The target is the S-protein homolog from Brassica cretica.

Target sequence: MNRFSCFLFAIVLCVGLGNSKLFERNLIQFRNSLGPENVLTVFFRLNEHDQGYHHLNQGQVYDLLFWDSFFSNKAYCALWQGNGRQKYHAYFLAYKTGGRHFDKKNFWDCREDGIYFTHGKEIPKLENRWIPF

Starting binder: DKEEIEILISTLESLSKSMSNILKILENSDKVDKDLVDQFNSLAYSSLETVEILEEAAPDDKKVKKIIKKEKKGSTKKMDTLFKILDKDEEKQ

A model of the two together, with the target as the first chain:
Amino acid sequence: MNRFSCFLFAIVLCVGLGNSKLFERNLIQFRNSLGPENVLTVFFRLNEHDQGYHHLNQGQVYDLLFWDSFFSNKAYCALWQGNGRQKYHAYFLAYKTGGRHFDKKNFWDCREDGIYFTHGKEIPKLENRWIPF
Amino acid sequence: DKEEIEILISTLESLSKSMSNILKILENSDKVDKDLVDQFNSLAYSSLETVEILEEAAPDDKKVKKIIKKEKKGSTKKMDTLFKILDKDEEKQ
Repeated sequence: MNRFSCFLFAIVLCVGLGNSKLFERNLIQFRNSLGPENVLTVFFRLNEHDQGYHHLNQGQVYDLLFWDSFFSNKAYCALWQGNGRQKYHAYFLAYKTGGRHFDKKNFWDCREDGIYFTHGKEIPKLENRWIPF
Repeated sequence: DKEEIEILISTLESLSKSMSNILKILENSDKVDKDLVDQFNSLAYSSLETVEILEEAAPDDKKVKKIIKKEKKGSTKKMDTLFKILDKDEEKQ
């Protein structure tokens, strides 16, 4: 391998290693960590990409992998749950590009006592509470 | 039962109208009324439940299938409108 070929190989390797996060898609995940037989219903819309309604059984997840849009980089969600007479909902900003609180991996863990958020490998934080309806 | 199906369809139409009326109020308000957003989300859930009941009651009825398709599309559009209202309110803050 001559010097020119080694140089090109080293550049390609450095670009690949140095830019791995740049080519990784963003993840938004919703997890049903509620009690038995408590279905989590999720409505989620990222910019103009209609994701519709999703019904998650206990322990199930809904994953959305996406690239950031140039013009619209926000996603709101609405959540519903309840397996008895009392029902609960919540709504909040689930993702925003450029925010310090969001990263490549964004996890919304829906528990009985509230909705916990984790980005990357950080410790989950209680970010939203259920509203009875 | 044909009568039951017609009641469910009428219920969907009433829920859709109520949701649209709430969106009109929210669009014309300077501040987002959180109680109206909560009411909207309650109606949206009731609409999803009504659609499920209709799908179980008349799975092969072509008229019911068209109504359900229209309502799912309309519900998604109404939720998108709500989120645009919420986004505008956040920008004012």

All structures and binding effects described here are computed predictions, not measurements.

The first design puts asparagine in place of binder Asp38 and serine in place of Leu48, which rest against target His89 and Tyr53, respectively. The variant is predicted to perform worse than the starting binder. Asn38 keeps its contact, but Ser48 leaves target Tyr53, and binder Glu91 loses its salt bridge to target Lys74. Lost hydrophobic packing is a plausible cause.

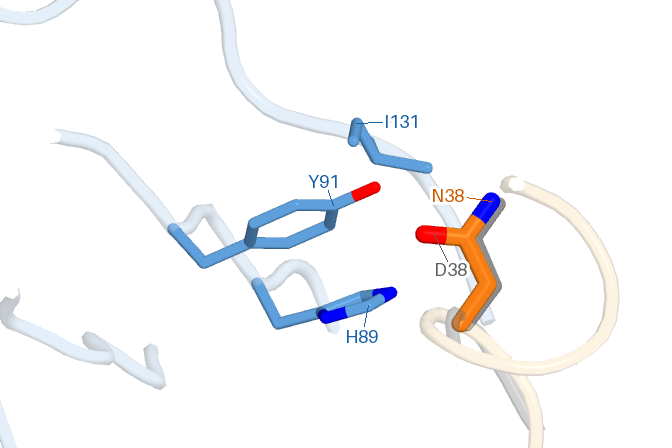
Asparagine (orange) in place of binder Asp38 (gray), with target His89, Tyr91 and Ile131 in blue. Each close-up shows one of several predicted models, with close polar atoms joined by dashes; the text goes by what most predictions agree on, which may be fewer bonds.

Alanine in place of Leu48 comes with aspartate in place of Glu90, which hydrogen-bonds to target Tyr76. The modelled result is a far looser binder than the start. Ala48 has no stable partner, Asp90 only grazes the target, and the Glu91 salt bridge again disappears. Losing leucine may contribute, though the contacts do not explain the size of the drop.

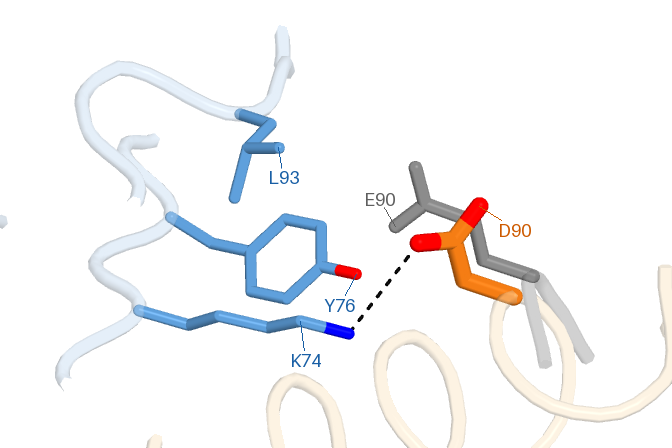
Aspartate in place of Glu90, with target Lys74, Tyr76 and Leu93.

Glycine in place of Tyr45 is paired with aspartate in place of Glu49, both on helix 2. The tyrosine lies against target Trp80, Lys87 and Phe133, while the glutamate hardly reaches that lysine. The change is predicted to help, and both swaps are carried forward. Asp49 forms a salt bridge with target Lys87, binder Ala44 meets target Trp80, and binder Asp38 gains hydrogen bonds to target His89 and Tyr91. Removing the bulky ring may let the helix settle closer.

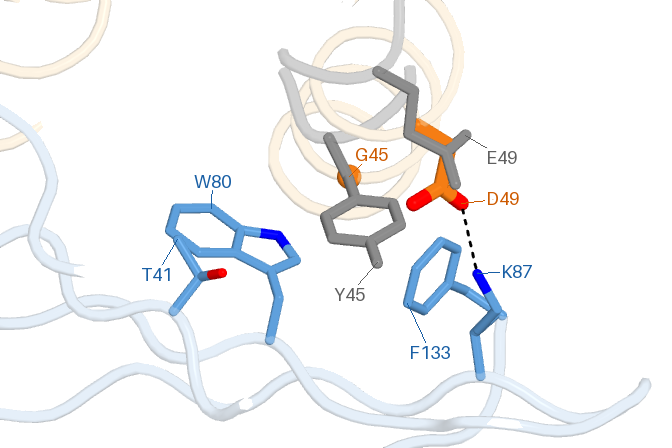
Glycine in place of Tyr45 and aspartate in place of Glu49, with target Trp80, Lys87 and Phe133.

The next design has asparagine in place of Leu48, proline in place of Ser75, glycine in place of Asp80 and arginine in place of Asp87. Leu48 and Ser75 share target Tyr53, and the aspartates pair with target Arg45 and Lys74. This sequence is expected to bind far more loosely than the best design so far. No reliable complex emerges, perhaps because proline and glycine destabilize helix 3 while charge pairs are removed.

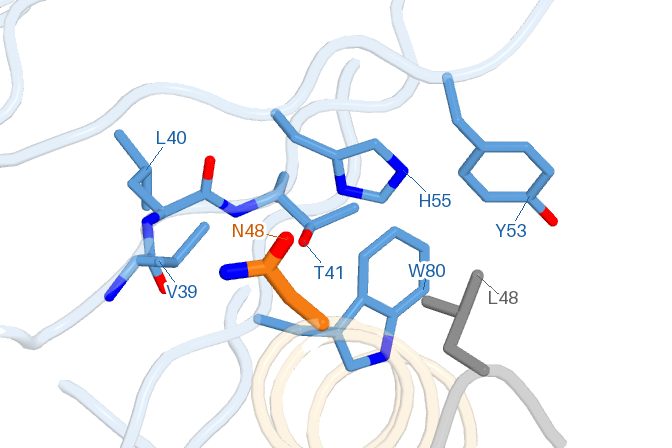
Asparagine in place of Leu48, overlaid on the earlier pose, with target Tyr53, His55 and Trp80.

Tryptophan in place of Met79 and valine in place of Asp80 alter neighbors on helix 3. The methionine sits against target Phe43 and Trp80, and the aspartate pairs with target Arg45. The variant performs far worse in the prediction. Its placement is uncertain, but a rigid indole may not fit where flexible methionine does, and valine cannot form a salt bridge.

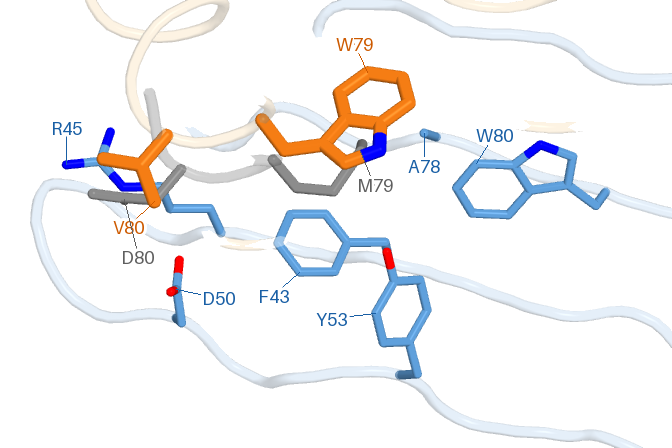
Tryptophan in place of Met79 and valine in place of Asp80, with target Phe43, Arg45 and Trp80.

Glycine in place of Asn41, which touches target Trp80 and His89, accompanies lysine in place of Asp49, the partner of target Lys87. The computed result is a looser binder. Gly41 makes backbone hydrogen bonds to target Trp80 and Tyr91 but has no side chain to pack, and Lys49 sits near target Lys87, probably repelling it.

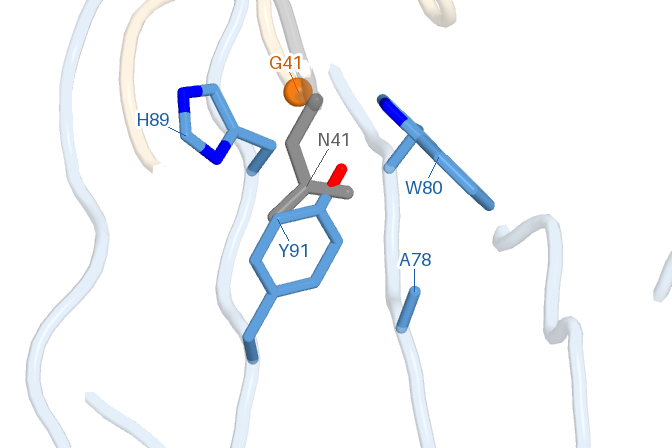
Glycine in place of Asn41, with target Trp80, His89 and Tyr91.

Another design combines valine in place of Gly45, leucine in place of Thr76, serine in place of Phe83 and tryptophan in place of Asp87. Gly45 skims target Trp80, Thr76 meets target Phe43, and Asp87 pairs with target Lys74. Phe83 nestles among target Phe43, Arg45, Tyr76, Cys77 and Ala78. The change is predicted to hurt greatly, leaving no dependable binding geometry. Loss of the phenyl ring is one likely contributor.

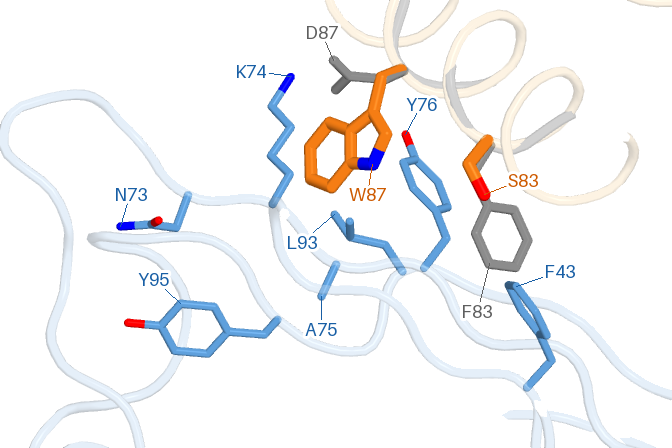
Serine in place of Phe83 and tryptophan in place of Asp87, overlaid on the earlier pose, with target Phe43, Lys74 and Tyr76.

Serine in place of Lys34 joins glutamate in place of Leu48, tryptophan in place of Asp80 and glutamine in place of Asp87. Lys34 brushes target Tyr91, Leu48 contacts target Tyr53 and Trp80, and both aspartates form salt bridges. The sequence is expected to bind far more loosely. It cannot be placed reliably, possibly because it puts charge against aromatic rings while removing charge opposite basic residues.

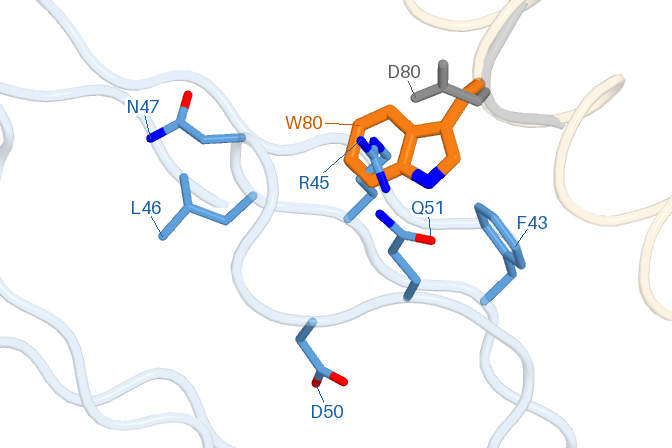
Tryptophan in place of Asp80, overlaid on the earlier pose, with target Phe43, Arg45 and Asp50.

Tyrosine in place of Phe83 changes the ring lying on the target's strands, and serine in place of Leu86 changes a light contact with target Tyr76 and Tyr91. The variant is modelled to perform far worse. With no trustworthy structure, the reason is tentative: hydroxyl groups may be costly to bury in this largely nonpolar patch.

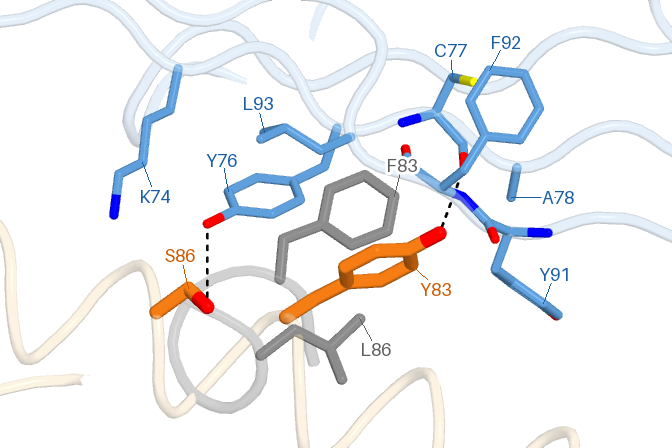
Tyrosine in place of Phe83 and serine in place of Leu86, with target Tyr76, Cys77, Ala78 and Tyr91.

Serine in place of Thr76 and asparagine in place of Asp80 affect the contact with target Phe43 and the salt bridge to target Arg45. The predicted result is a tighter binder, which becomes the best design so far. Ser76 keeps its contact, while Asn80 hydrogen-bonds to target Arg45 and Asp50. A neutral amide may suit this pair of opposite charges better than an acid does.

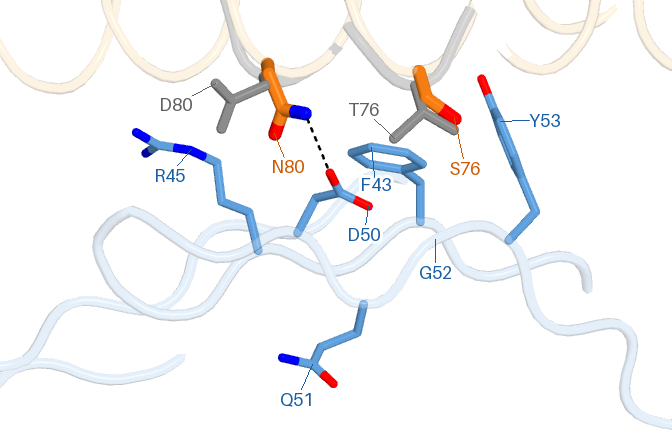
Serine in place of Thr76 and asparagine in place of Asp80, with target Phe43, Arg45 and Asp50.

Next come lysine in place of Glu6, methionine in place of Asn41, glutamine in place of Ser46 and serine in place of Lys84. Glu6, on helix 1, has no stable target contact, and Ser46 grazes target Phe133. Asn41 meets target Trp80, His89 and Tyr91, and Lys84 lies near target Arg45. The change seems to help predicted binding, and all four swaps are kept. Met41 extends its packing to target Ala78 and Trp80, Ser84 hydrogen-bonds to target Arg45, and the other two add no contacts. Better nonpolar packing and relief of charge repulsion may both contribute.

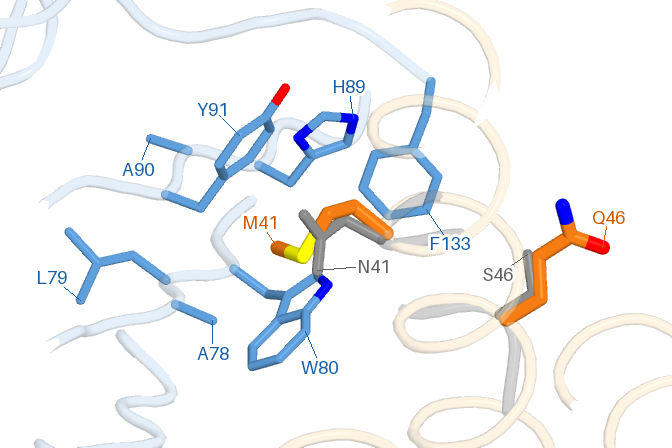
Methionine in place of Asn41 and glutamine in place of Ser46, with target Ala78, Trp80, His89, Tyr91 and Phe133.

Tyrosine in place of Phe83, on the target's strands, now comes with aspartate in place of Glu91, the partner of target Lys74. This sequence is expected to bind more loosely. Asp91 keeps the salt bridge, and Tyr83 hydrogen-bonds to the backbone of target Cys77 and Ala78. However, binder Met41 and Ser76 lose packing against target Trp80 and Phe43, suggesting that accommodating the hydroxyl disturbs the surrounding fit.

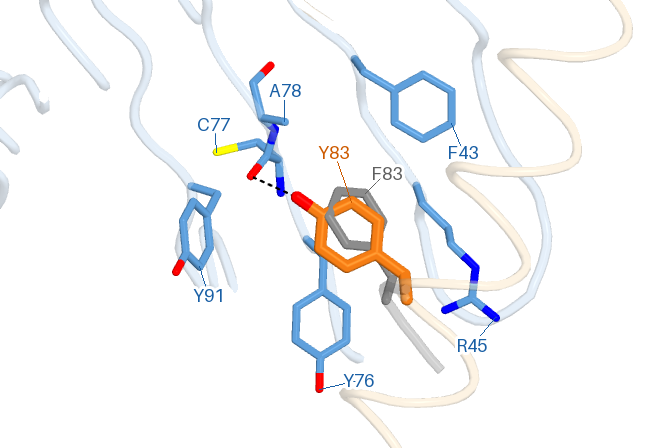
Tyrosine in place of Phe83, with target Phe43, Tyr76, Cys77 and Ala78.

Valine in place of Glu90 and lysine in place of Glu91 exchange the acids that pair with target Lys96 and Lys74. The variant is predicted to perform on par with the best design so far and is not adopted. Both salt bridges vanish, so these pairs near the binder's end probably contribute little, perhaps because water competes for them.

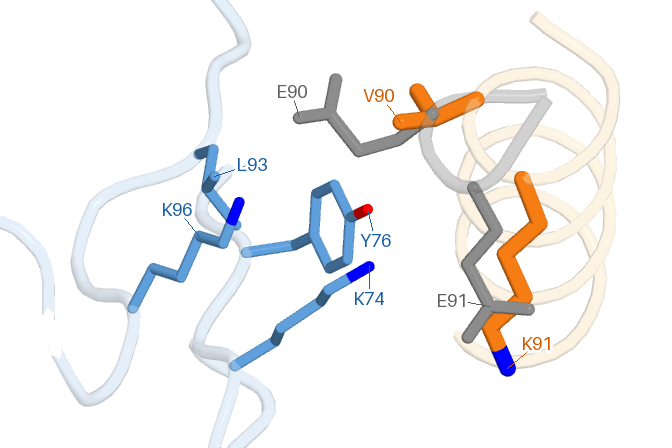
Valine in place of Glu90 and lysine in place of Glu91, with target Lys74 and Lys96.

Leucine in place of Met41 is combined with aspartate in place of Leu86. The methionine spans target Ala78, Trp80, His89 and Tyr91, while Leu86 skims target Tyr76 and Tyr91. The computed result is a looser binder. Asp86 gains a hydrogen bond to target Tyr91, but binder Asp38 loses its own, and Leu41 no longer packs against target Ala78 or Trp80. Branched leucine may lack methionine's reach, though the added charge could also matter.

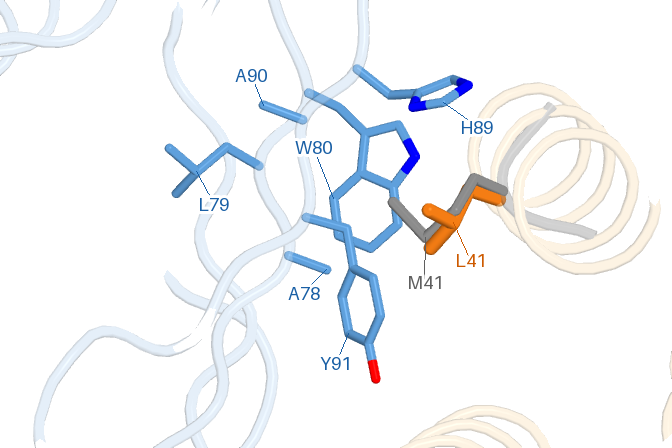
Leucine in place of Met41, with target Ala78, Trp80, His89 and Tyr91.

A further design has asparagine in place of Asp38, tyrosine in place of Phe83, threonine in place of Leu86 and tryptophan in place of Glu91. Asp38 contacts target His89 and Tyr91, Phe83 and more lightly Leu86 touch target Tyr76, and Glu91 pairs with target Lys74. The change is predicted to hurt greatly. No credible arrangement is found, so the cause is unresolved, although every design with Tyr83 has fared poorly.

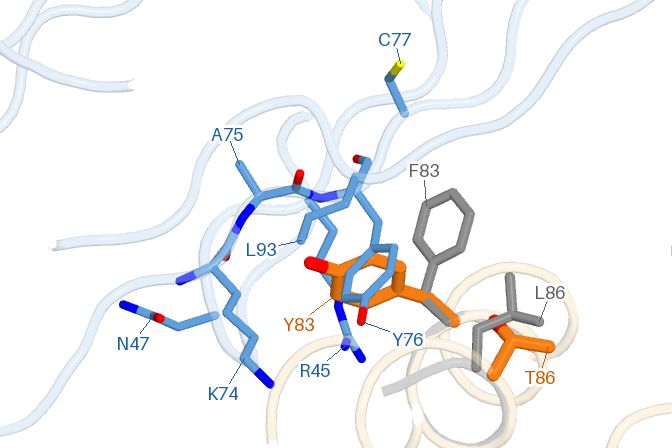
Tyrosine in place of Phe83 and threonine in place of Leu86, overlaid on the earlier pose, with target Arg45, Tyr76 and Cys77.

Alanine in place of Asp38 accompanies proline in place of Asp87. The first acid hydrogen-bonds to target Tyr91, and the second engages target Lys74 and Tyr76. The sequence binds more loosely in the prediction. Those polar bonds disappear, leaving Ala38 grazing target His89 and Pro87 against target Tyr76. Their loss is a likely cause, and proline may also distort helix 3.

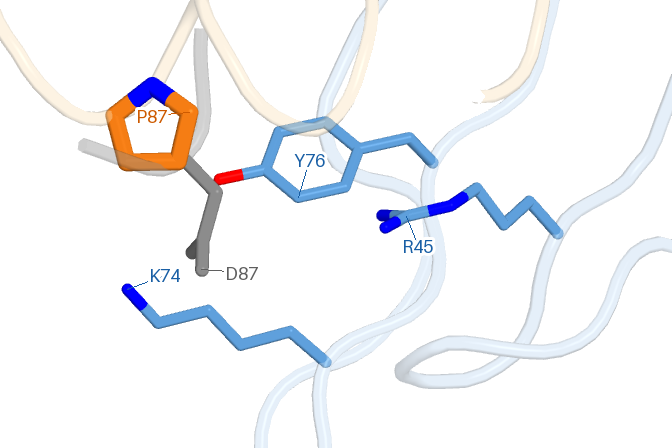
Proline in place of Asp87, with target Arg45, Lys74 and Tyr76.

Isoleucine in place of Leu48 and tryptophan in place of Phe83 vary the hydrophobic residues beside target Tyr53 and Phe43, respectively. The variant is modelled to perform worse. Both positions keep their partners, and Ile48 adds target Thr41, but binder Met41 stops packing against target Trp80 and binder Glu91 loses its salt bridge. The altered shapes may shift how the helices sit.

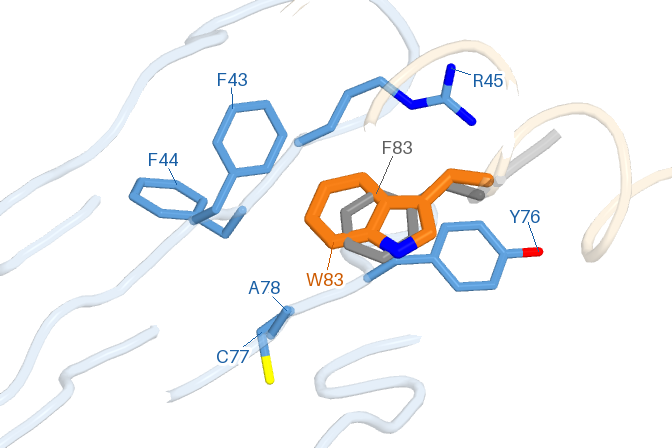
Tryptophan in place of Phe83, with target Phe43, Arg45, Tyr76 and Ala78.

Lysine in place of Ala44 joins methionine in place of Leu48, asparagine in place of Ser75 and arginine in place of Glu90. The first three original residues line target Trp80 and Tyr53, and Glu90 pairs with target Lys96. The predicted result is a looser binder. Met48 keeps both aromatic contacts, Lys44 takes over hydrogen bonding to target Tyr53 from position 75, and Arg90 meets target Leu93. Larger polar groups may suit the aromatic patch poorly, but no swap is isolated.

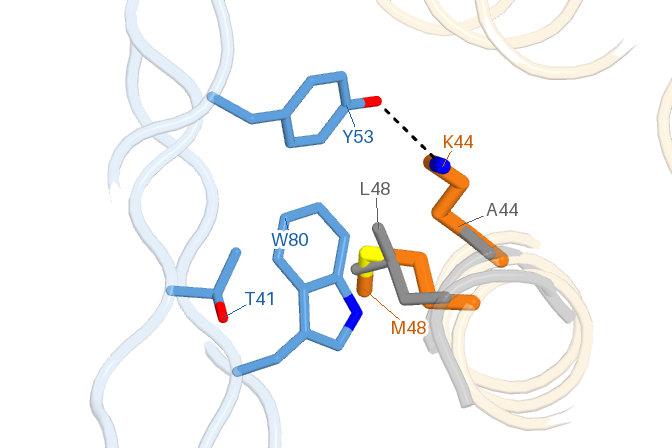
Lysine in place of Ala44 and methionine in place of Leu48, with target Thr41, Tyr53 and Trp80.

The best design overall carries Lys6, Met41, Gly45, Gln46, Asp49, Ser76, Asn80 and Ser84. It is predicted to bind far better than the start, with a confidently modelled interface.

Final sequence: DKEEIKILISTLESLSKSMSNILKILENSDKVDKDLVDQFMSLAGQSLDTVEILEEAAPDDKKVKKIIKKEKKGSSKKMNTLFSILDKDEEKQ

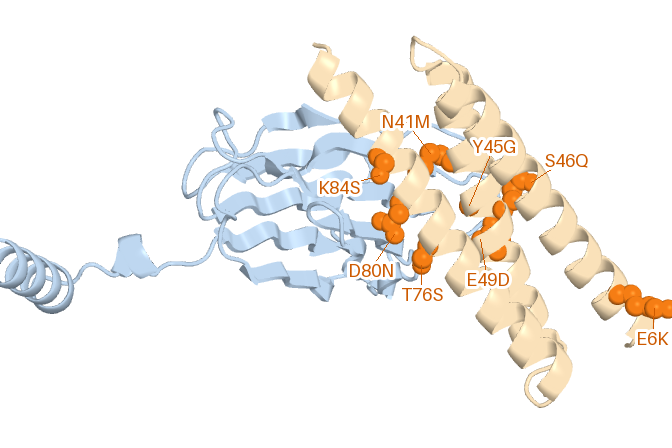
The final complex, with the target pale blue, the binder pale orange and side chains that differ from the start as orange spheres.

The predictions favor a binder that lays closely fitted hydrophobic side chains from helices 2 and 3 across the target's strands. Met41 covers target Ala78, Trp80, His89 and Tyr91, Leu48 meets target Tyr53 and Trp80, Met79 spans target Phe43 and Trp80, and Phe83 sits among target Phe43, Tyr76 and Ala78. Small residues at binder positions 44, 45, 75 and 76 appear to leave room for this fit.

Around that core, the predictions favor binder Asp38 beside target Tyr91, binder Asp49 and Asp87 opposite target Lys87 and Lys74, and neutral hydrogen-bonding residues at binder positions 80 and 84 near target Arg45. The binder's acids at 90 and 91 appear dispensable. Because swaps always come in groups, individual preferences remain inferences. With that caution, the predictions argue against replacing Leu48 or Phe83 even with similar residues, placing lysine beside the target's basic groups, or putting proline in helix 3.